The target is an ASCH domain-containing protein from Actinomycetes, and the site poses a familiar chemical problem. W13, L16, L54, V55, P82 and W83 offer a greasy, partly aromatic surface. Around it sit polar residues such as T21, N26, S51 and T53, and one acid, E85. A binder has to cover the grease without burying a charge or a polar group that finds no partner.

Target sequence: MTDVRALTIRQPWAALIAHGTKRVENRTWGTAWRDTLLIHAAKQADPYPASVTLVDGADVRSSIIAVATLADIHVCNGKCSPWAEAGCHHWVLSDVRPLAEPVLCKGAQGLWRPHLTQDARRDLHIDFPEGDQSDD

The binder is a nanobody, numbered straight along its chain. Its first CDR sat near the target's T21, its second near L54, and its third ran across W13, P82 and W83 to E85.

Starting binder: QVQLVETGGGLVQPGGSLRLSCTASGFTLSDYLMTWYRQAPGKQRELVAVINIDGSRTNYTDSVRGRFTISRDNTKNMVYLQMNSLKPEDTAVYYCNVLLTKSWGQGTQVTVSS

Predicted starting complex, target first:
């Protein structure tokens, strides 16, 4: 079973990951954990200019909005991506898949474990495929 | 490795025109919503204009609407700001950037003075 975790991200940054090309999230901390990461849109948004109305999905709150892979975390001078900030831990995301329908749920601080039913895990396509059968 | 470079600034009289250019190295601008910001001495950096990925939608701060035009040429990996009817209050360092990022280049100085 995939060790699924979620990261709560304020809008519009969550929508820029889910529906845009943002693939680096800036944090002051890192982890050795690498697996399926759910992108969760926070209850509260950051203040941002009206121009952000050009970002699809930026109005979604308190919901899982995408599935991703946490591929790498590193620290650099911020030149690895247009999204990277100098001196931050750069959480590198791959295989980002927006959900057709956001899944309403509360967020939490840090890298948290969502309470997902087996039906939710199947619907999000987050478990390993056919080759992960325990028939021995 | 990723870098944005602004060019086209200069000294111009009120009512004049300038065209700013923005190019990128290390990434492709056509994948991003792009912005122009400006910062006058002693003031906070402010948004000037934004353009979506294919250039079909734009928006502007009120003080420049009707005078400034943001555009892009994705085949040349370029974003532009055409500035017409320039006023002394447009004097600032102008920066292009990916929408909502904080990785700024050197910018280009625009000075409007008689």
């Amino acid at each position: 079973m995939t060790d699924v975790r979620a990261l709560t991200i304020r809008q519009p940054w969550a929508a820029l990951i889910a529906h845009g090309t943002k693939r680096v999230e800036n944090r002051t901390w890192g982890t050795a954990w690498r697996d399926t990461l759910l992108i969760h849109a926070a209850k509260q948004a950051d203040p941002y200019p009206a121009s952000v109305t050009l970002v699809d999905g930026a109005d979604v709150r308190s919901s899982i909005i995408a599935v991703a892979t946490l591929a790498d975390i590193h620290v650099c001078n911020g030149k690895c991506s247009p999204w990277a900030e100098a001196g931050c831990h750069h959480w590198v995301l791959s295989d980002v898949r927006p959900l057709a329908e956001p899944v309403l749920c509360k967020g939490a601080q840090g890298l948290w474990r969502p309470h997902l039913t087996q039906d939710a895990r199947r619907d999000l396509h987050i478990d390993f495929p056919e080759g992960d059968q325990s028939d021995d | 490795q990723v870098q944005l470079v602004e060019t086209g600034g200069g000294l111009v009289q009120p009512g004049g025109s300038l065209r700013l250019s923005c190019t990128a190295s290390g990434f492709t601008l056509s994948d991003y919503l792009m912005t122009w910001y400006r910062q006058a001495p002693g003031k906070q950096r402010e948004l000037v204009a934004v353009i979506n990925i294919d250039g079909s939608r734009t928006n502007y701060t009120d003080s420049v609407r009707g005078r400034f035009t943001i555009s892009r040429d994705n085949t040349k990996n370029m974003v532009y700001l055409q500035m017409n009817s320039l006023k002394p209050e447009d004097t600032a360092v102008y920066y292009c950037n990916v929408l909502l990022t904080k990785s700024w280049g050197q910018g280009t100085q625009v000075t409007v003075s008689s």

Every structure and every outcome here came from computation; nothing was measured at the bench. Each round was compared with the running best, which at first was this starting design.

## Round 1: N52W/K102R

Against the running best, N52W/K102R was predicted to leave a poorer binder. In CDR2, N52 had only grazed the target's L54. In CDR3, K102 lay against E85 and formed a salt bridge with it. Arginine keeps that positive charge, so charge alone doesn't account for the drop. The model couldn't place the variant with confidence, which leaves no new contacts to read and no way to divide the blame. The running best stayed put.

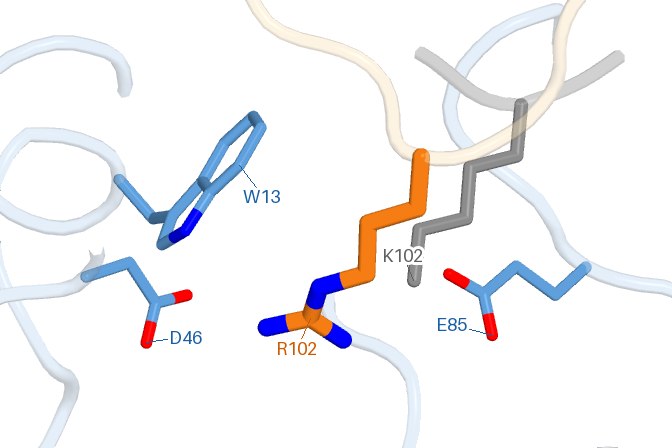
K102R in close-up, with the old side chain in gray, the new one in orange, and the target's W13, D46 and E85 in blue. These views use one predicted model apiece and draw its polar contacts as dashes; the text counts only contacts that most of the models share.

## Round 2: N52L/T101E

The likely effect of N52L/T101E was that predicted binding got weaker. N52 was the same light touch on L54. T101, in CDR3, rested against the target's P82 and W83. Glutamate would bring a negative charge to that greasy pair, with E85 not far along the chain, and that may have hurt. The variant had no trustworthy pose, though, and the two swaps weren't separated. Neither was kept.

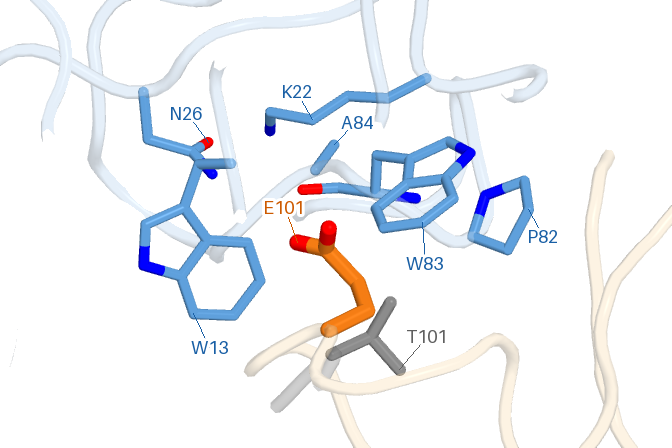
T101E in close-up, with W13, K22, N26, P82, W83 and A84 of the target.

## Round 3: D31L/L100G

One would expect the D31L/L100G variant, compared with the running best, to bind the target more tightly. D31, in CDR1, had touched T21 and held it with a backbone hydrogen bond. L31 kept the backbone bond but lost the side-chain contact. In CDR3, L100 had pressed on W13 and V52, while G100 merely skimmed W13, Y48 and W83. Contact was lost, yet the prediction improved. Perhaps the smaller glycine eased crowding, but the swaps came as a pair and can't be credited singly. Both were carried forward.

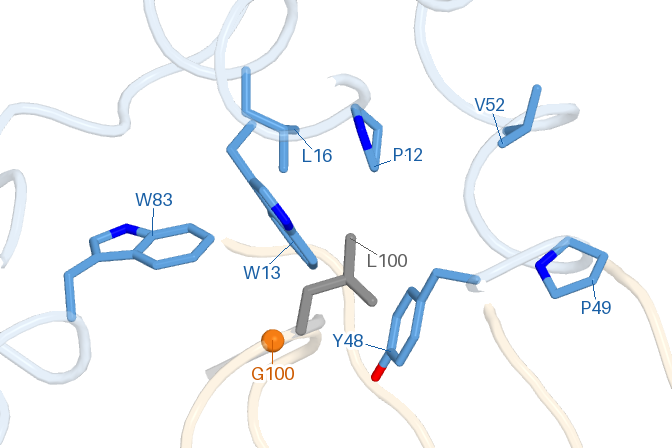
L100G in close-up, with P12, W13, L16, Y48, P49, V52 and W83 of the target.

## Round 4: V98I

Against the target, V98I made for a better binder, by prediction. V98, in CDR3, leaned on P82, and I98 did the same. Isoleucine is one carbon larger, so it may have covered that proline a little more fully. Elsewhere, the binder's N59 picked up the target's S51, while Q1 let go of K79 and T101 let go of P82. I98 joined the running best.

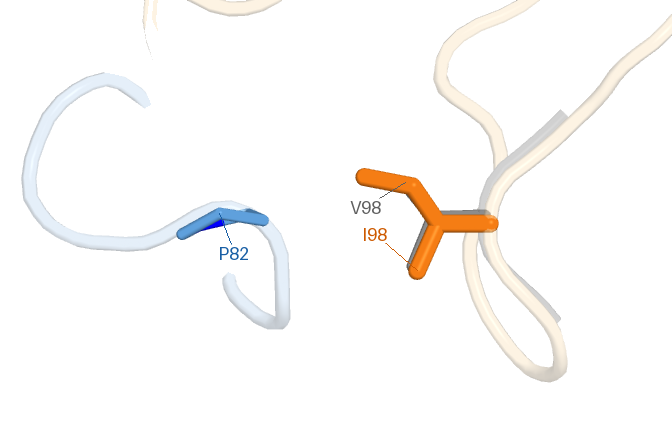
V98I in close-up, beside the target's P82.

## Round 5: Y32F/G100S

Against the running best, Y32F/G100S was predicted to leave a far poorer binder. Y32, in CDR1, lay against P82 and W83, and F32 held both contacts without the tyrosine's hydroxyl. G100 had skimmed W13 and W83; S100 had no lasting contact at all. N59 also lost S51, and T101 lost W83. Since the ring at 32 stayed in place, its contacts don't explain the fall, and the pairing hides which swap did the damage. Neither went forward.

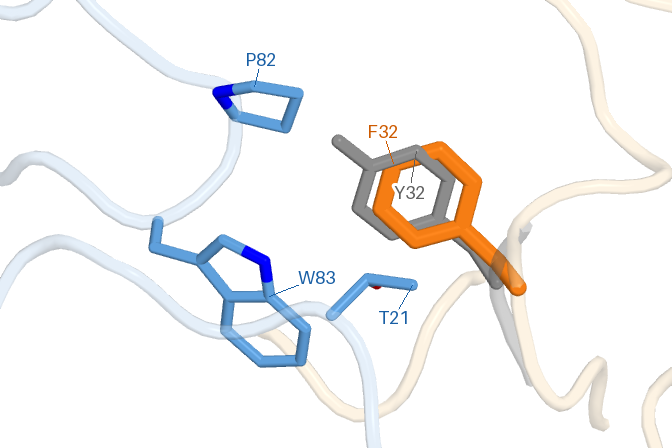
Y32F in close-up, with T21, P82 and W83 of the target.

## Round 6: L99T

The likely effect of L99T was that predicted binding got weaker. L99, in the middle of CDR3, brushed W13, V55 and W83. T99 brushed S51, V52 and W83 instead, so it gave up W13 and V55. Threonine is smaller and more polar than leucine, a plausible handicap beside greasy residues. N59 lost its hold on S51 too, although T101 gained P82. L99 stayed.

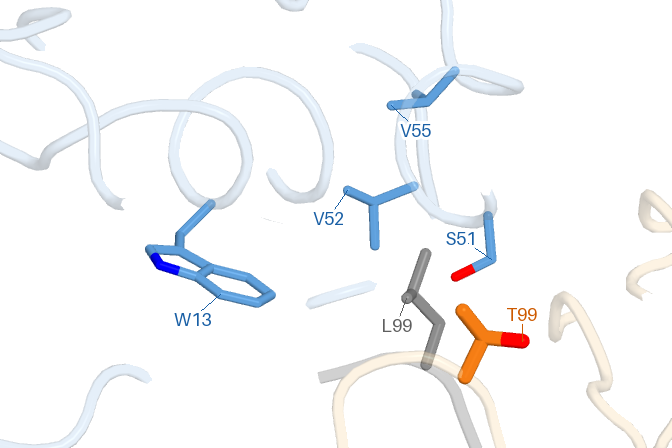
L99T in close-up, with W13, S51, V52 and V55 of the target.

## Round 7: Y32R/I51F

One would expect the Y32R/I51F variant, compared with the running best, to bind the target far more weakly. Y32 was still lying across P82 and W83, and I51, in CDR2, just reached L54. Arginine would put a positive charge where an aromatic ring had covered greasy surface, which may be part of the trouble. Without a dependable pose, and with two swaps at once, that is as far as the reading goes. The running best was unchanged.

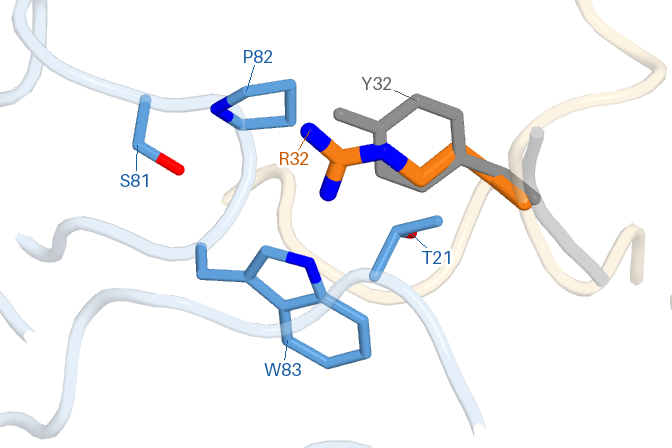
Y32R laid onto the earlier design's pose, near T21, S81, P82 and W83 of the target.

## Round 8: Y32Q

Against the target, Y32Q made for a far worse binder, by prediction. This time position 32 changed alone. The tyrosine's contacts with P82 and W83 disappeared, and Q32 made a hydrogen bond to T21 instead. T101 did reach P82, but N59 lost S51. The likely reading is that one polar bond didn't repay the loss of a large aromatic surface. Y32 remained.

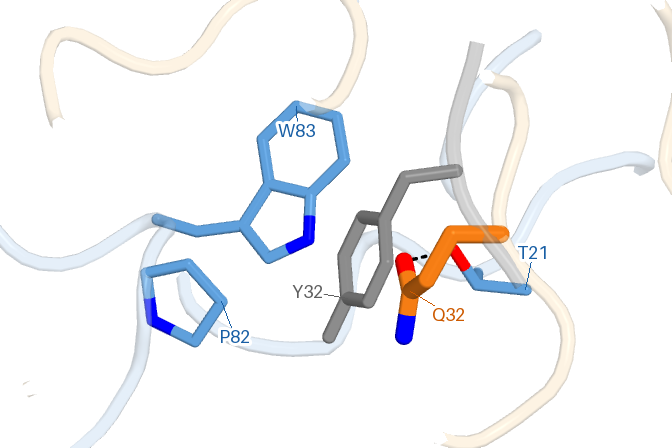
Y32Q in close-up, with T21, P82 and W83 of the target.

## Round 9: L99I

Against the running best, L99I was predicted to leave a far poorer binder. Leucine and isoleucine have the same atoms and much the same greasiness, so this round asked about shape. L99 had brushed W13, V55 and W83; I99 settled on V52 instead. Isoleucine branches closer to the backbone, as threonine does, and that shape may suit this spot badly. L99 stayed again.

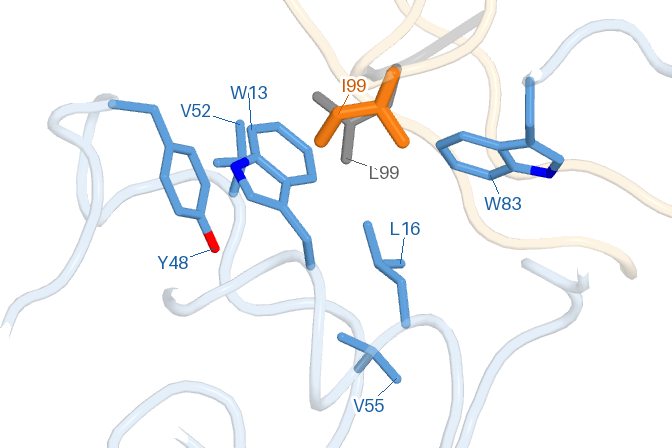
L99I in close-up, with W13, L16, Y48, V52, V55 and W83 of the target.

## Round 10: G100D

The likely effect of G100D was that predicted binding got much weaker. G100 had only skimmed W13 and W83. Aspartate adds both bulk and a negative charge beside those two aromatic residues, and either could be unwelcome. The model found no pose it could stand behind, so the new contacts are unknown. But this was a single swap, and the loss belongs to it. Glycine was retained.

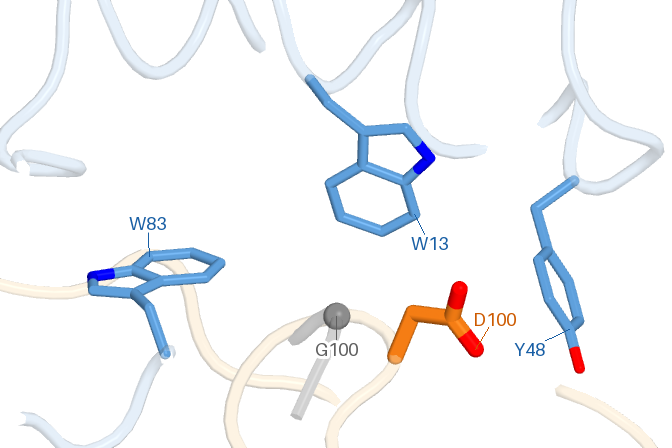
G100D in close-up, with W13, Y48 and W83 of the target.

## Round 11: Y32A/T58Y

One would expect the Y32A/T58Y variant, compared with the running best, to bind the target more weakly. A32 kept only a faint touch on T21 and W83, where Y32 had covered P82 and W83. In CDR2, Y58 grazed L54 just as T58 had. There were gains: F27 met W83, L47 met S51, and R57 made a hydrogen bond to the backbone of T53. N59 lost S51. The missing ring at 32 is a reasonable suspect, though not a proven one. Neither swap was kept.

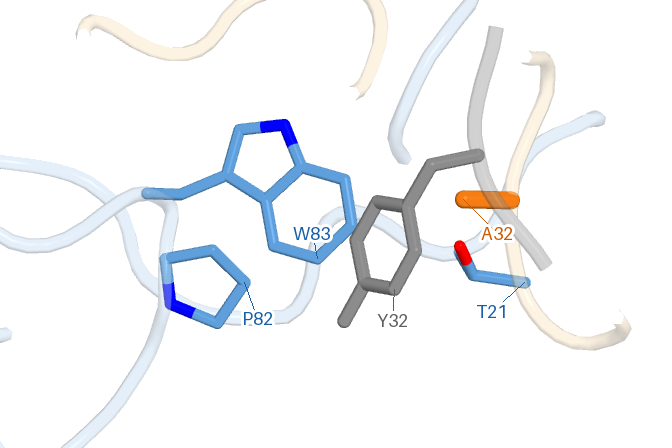
Y32A in close-up, with T21, P82 and W83 of the target.

## Round 12: T58P/G100K

Against the target, T58P/G100K made for a far worse binder, by prediction. T58 had touched L54 lightly, and G100 had skimmed W13 and W83. Proline stiffens a backbone, and lysine puts a long, charged chain where there had been none. Either might disturb the fit, but no confident pose emerged to show which. The running best held.

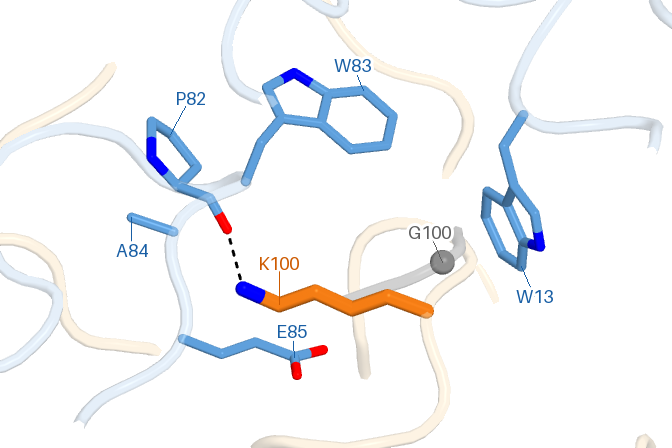
G100K in close-up, with W13, P82, W83, A84 and E85 of the target.

## Round 13: Y32Q/T101W

Against the running best, Y32Q/T101W was predicted to leave a better binder. Q32 again bonded to T21, and now rested on it as well. W101 spread over P82 and W83, where T101 had met only W83. L99 now lay against W13 and L16, and I98 touched W83. V2 lost P82, and L31 lost its backbone bond to T21. The inference is that tryptophan supplied, from CDR3, the aromatic cover that Y32 had given from CDR1. T101W was never tried alone, so the credit belongs to the pair. Both went forward.

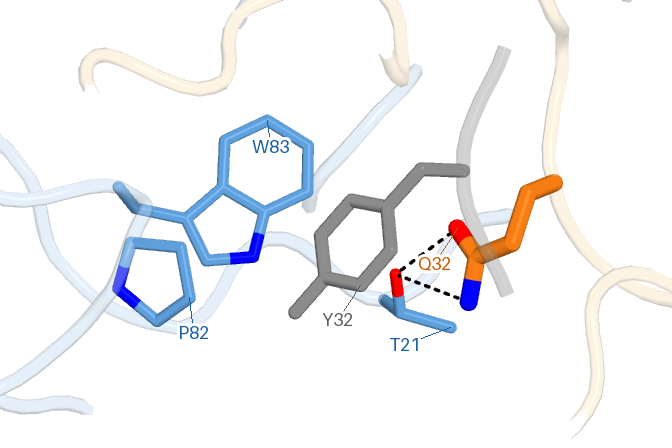
Y32Q in close-up, with T21, P82 and W83 of the target.

## Round 14: I51N/W101V

The likely effect of I51N/W101V was that predicted binding got much weaker. W101 had been covering P82 and W83, and valine is far too small to cover as much. I51 had touched L54 lightly, and asparagine is polar where isoleucine was greasy. Both changes look unhelpful on paper, but the pose was unreliable and the swaps weren't separated. Neither was adopted.

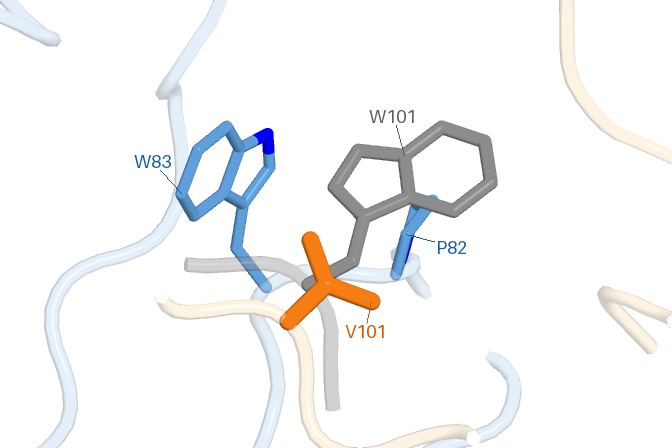
W101V in close-up, with P82 and W83 of the target.

## Round 15: G100A/S103P

One would expect the G100A/S103P variant, compared with the running best, to bind the target far more weakly. Alanine adds a single carbon to G100, which skimmed W13 and W83. S103, at the end of CDR3, had rested on P82, and proline there would restrict the loop. Tight space at 100 would fit the result, but so would a disturbed loop, and no firm pose settles it. Both positions stayed as they were.

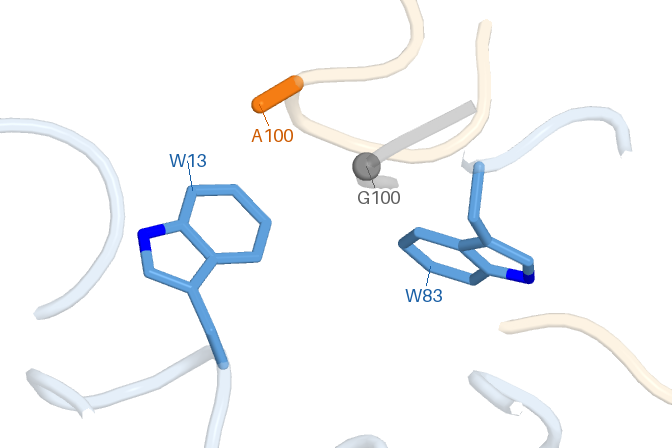
G100A in close-up, with W13 and W83 of the target.

## Round 16: R57E

Against the target, R57E made for a far worse binder, by prediction. R57, in CDR2, lay on L54, bonded to its backbone, and formed a salt bridge with D56. E57 turned to T53, with a hydrogen bond and some contact, while N59 gained a hydrogen bond to S51. The swap reversed the charge next to an acid, so lost attraction to D56 is the likely cause. R57 stayed.

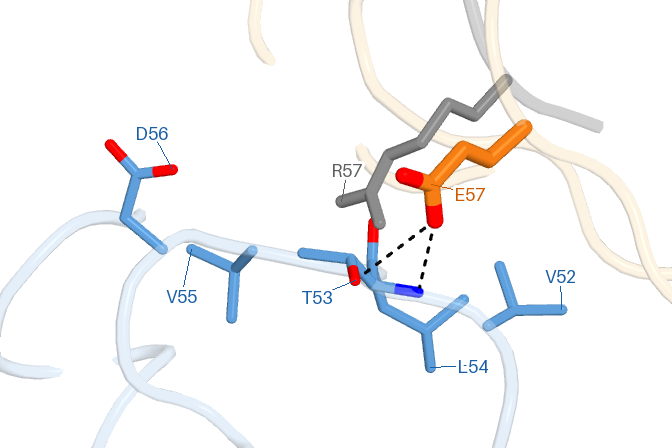
R57E in close-up, with V52, T53, L54, V55 and D56 of the target.

## Round 17: N52Y/L99I

Against the running best, N52Y/L99I was predicted to leave a far poorer binder. N52 still only grazed L54, while L99 now lay against W13 and L16. Isoleucine's different branching may again have been a poor match, as it seemed to be when tried alone. Tyrosine at 52 came along with it, however, and the pose was too uncertain to apportion the loss. The running best was kept.

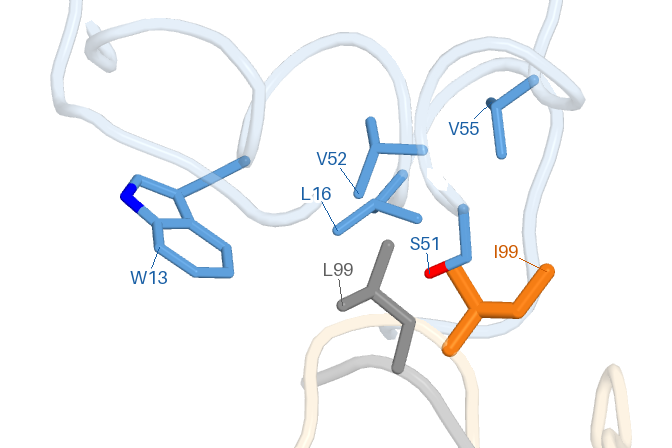
L99I in close-up, with W13, L16, S51, V52 and V55 of the target.

## Round 18: I98V

The likely effect of I98V was that predicted binding got much stronger. This put back the starting residue, in a changed setting: W101 now covered P82 and W83. I98 had been touching W83, and V98 made no lasting contact. N59 gained A50. Those contacts don't account for so large a gain; relief of crowding by the smaller side chain is only a possibility. V98 was carried forward.

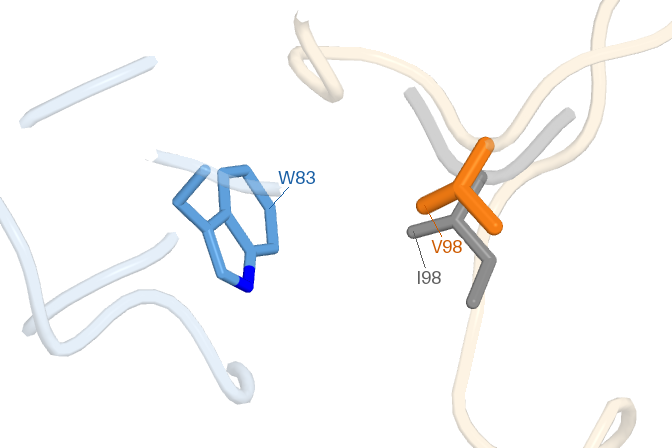
I98V in close-up, beside the target's W83.

## Where the design ended up

The last running best was the overall best, with binding predicted to be far stronger than the start's. It carried D31L, Y32Q, L100G and T101W, with valine back at 98.

Final binder: QVQLVETGGGLVQPGGSLRLSCTASGFTLSLQLMTWYRQAPGKQRELVAVINIDGSRTNYTDSVRGRFTISRDNTKNMVYLQMNSLKPEDTAVYYCNVLGWKSWGQGTQVTVSS

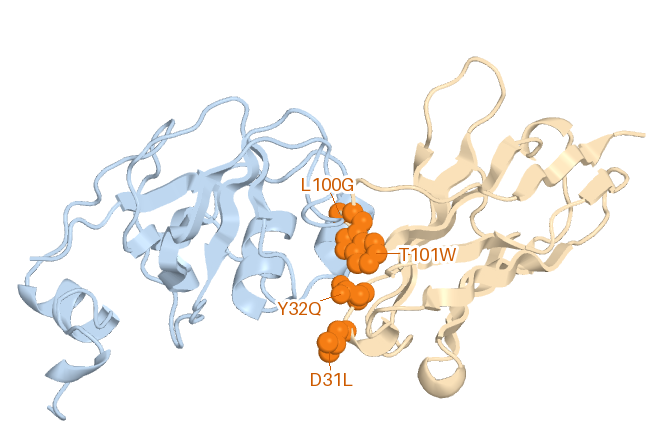
The whole final complex, with the target in pale blue, the binder in pale orange, and the side chains that differ from the start as orange spheres.

## What this target wants from a binder

The predictions favor a broad aromatic side chain over P82 and W83. In the final model W101 fills that role, and Q32 can then turn to T21. Glutamine at 32 without that tryptophan fared far worse, so the two positions should be chosen together.

Position 99 wants leucine, here resting on W13 and S51; threonine and isoleucine each lost ground when tried alone. Position 100 favors glycine. Aspartate failed there by itself, and serine, lysine and alanine all did poorly in company, so added bulk is best avoided.

In CDR2, L33's neighbor across the interface, L54, is also met by V50 and R57. Keep the positive charge at 57, near D56; glutamate there was costly. K102 lies by A84 and E85, and a positive residue makes sense, though arginine was tried only alongside another swap. Large residues at 52 never helped, but they were never tested alone either.

Position 98 carries the broadest lesson. Isoleucine was favored early and valine later, so a side chain is best judged in its present surroundings, and retested when its neighbors change.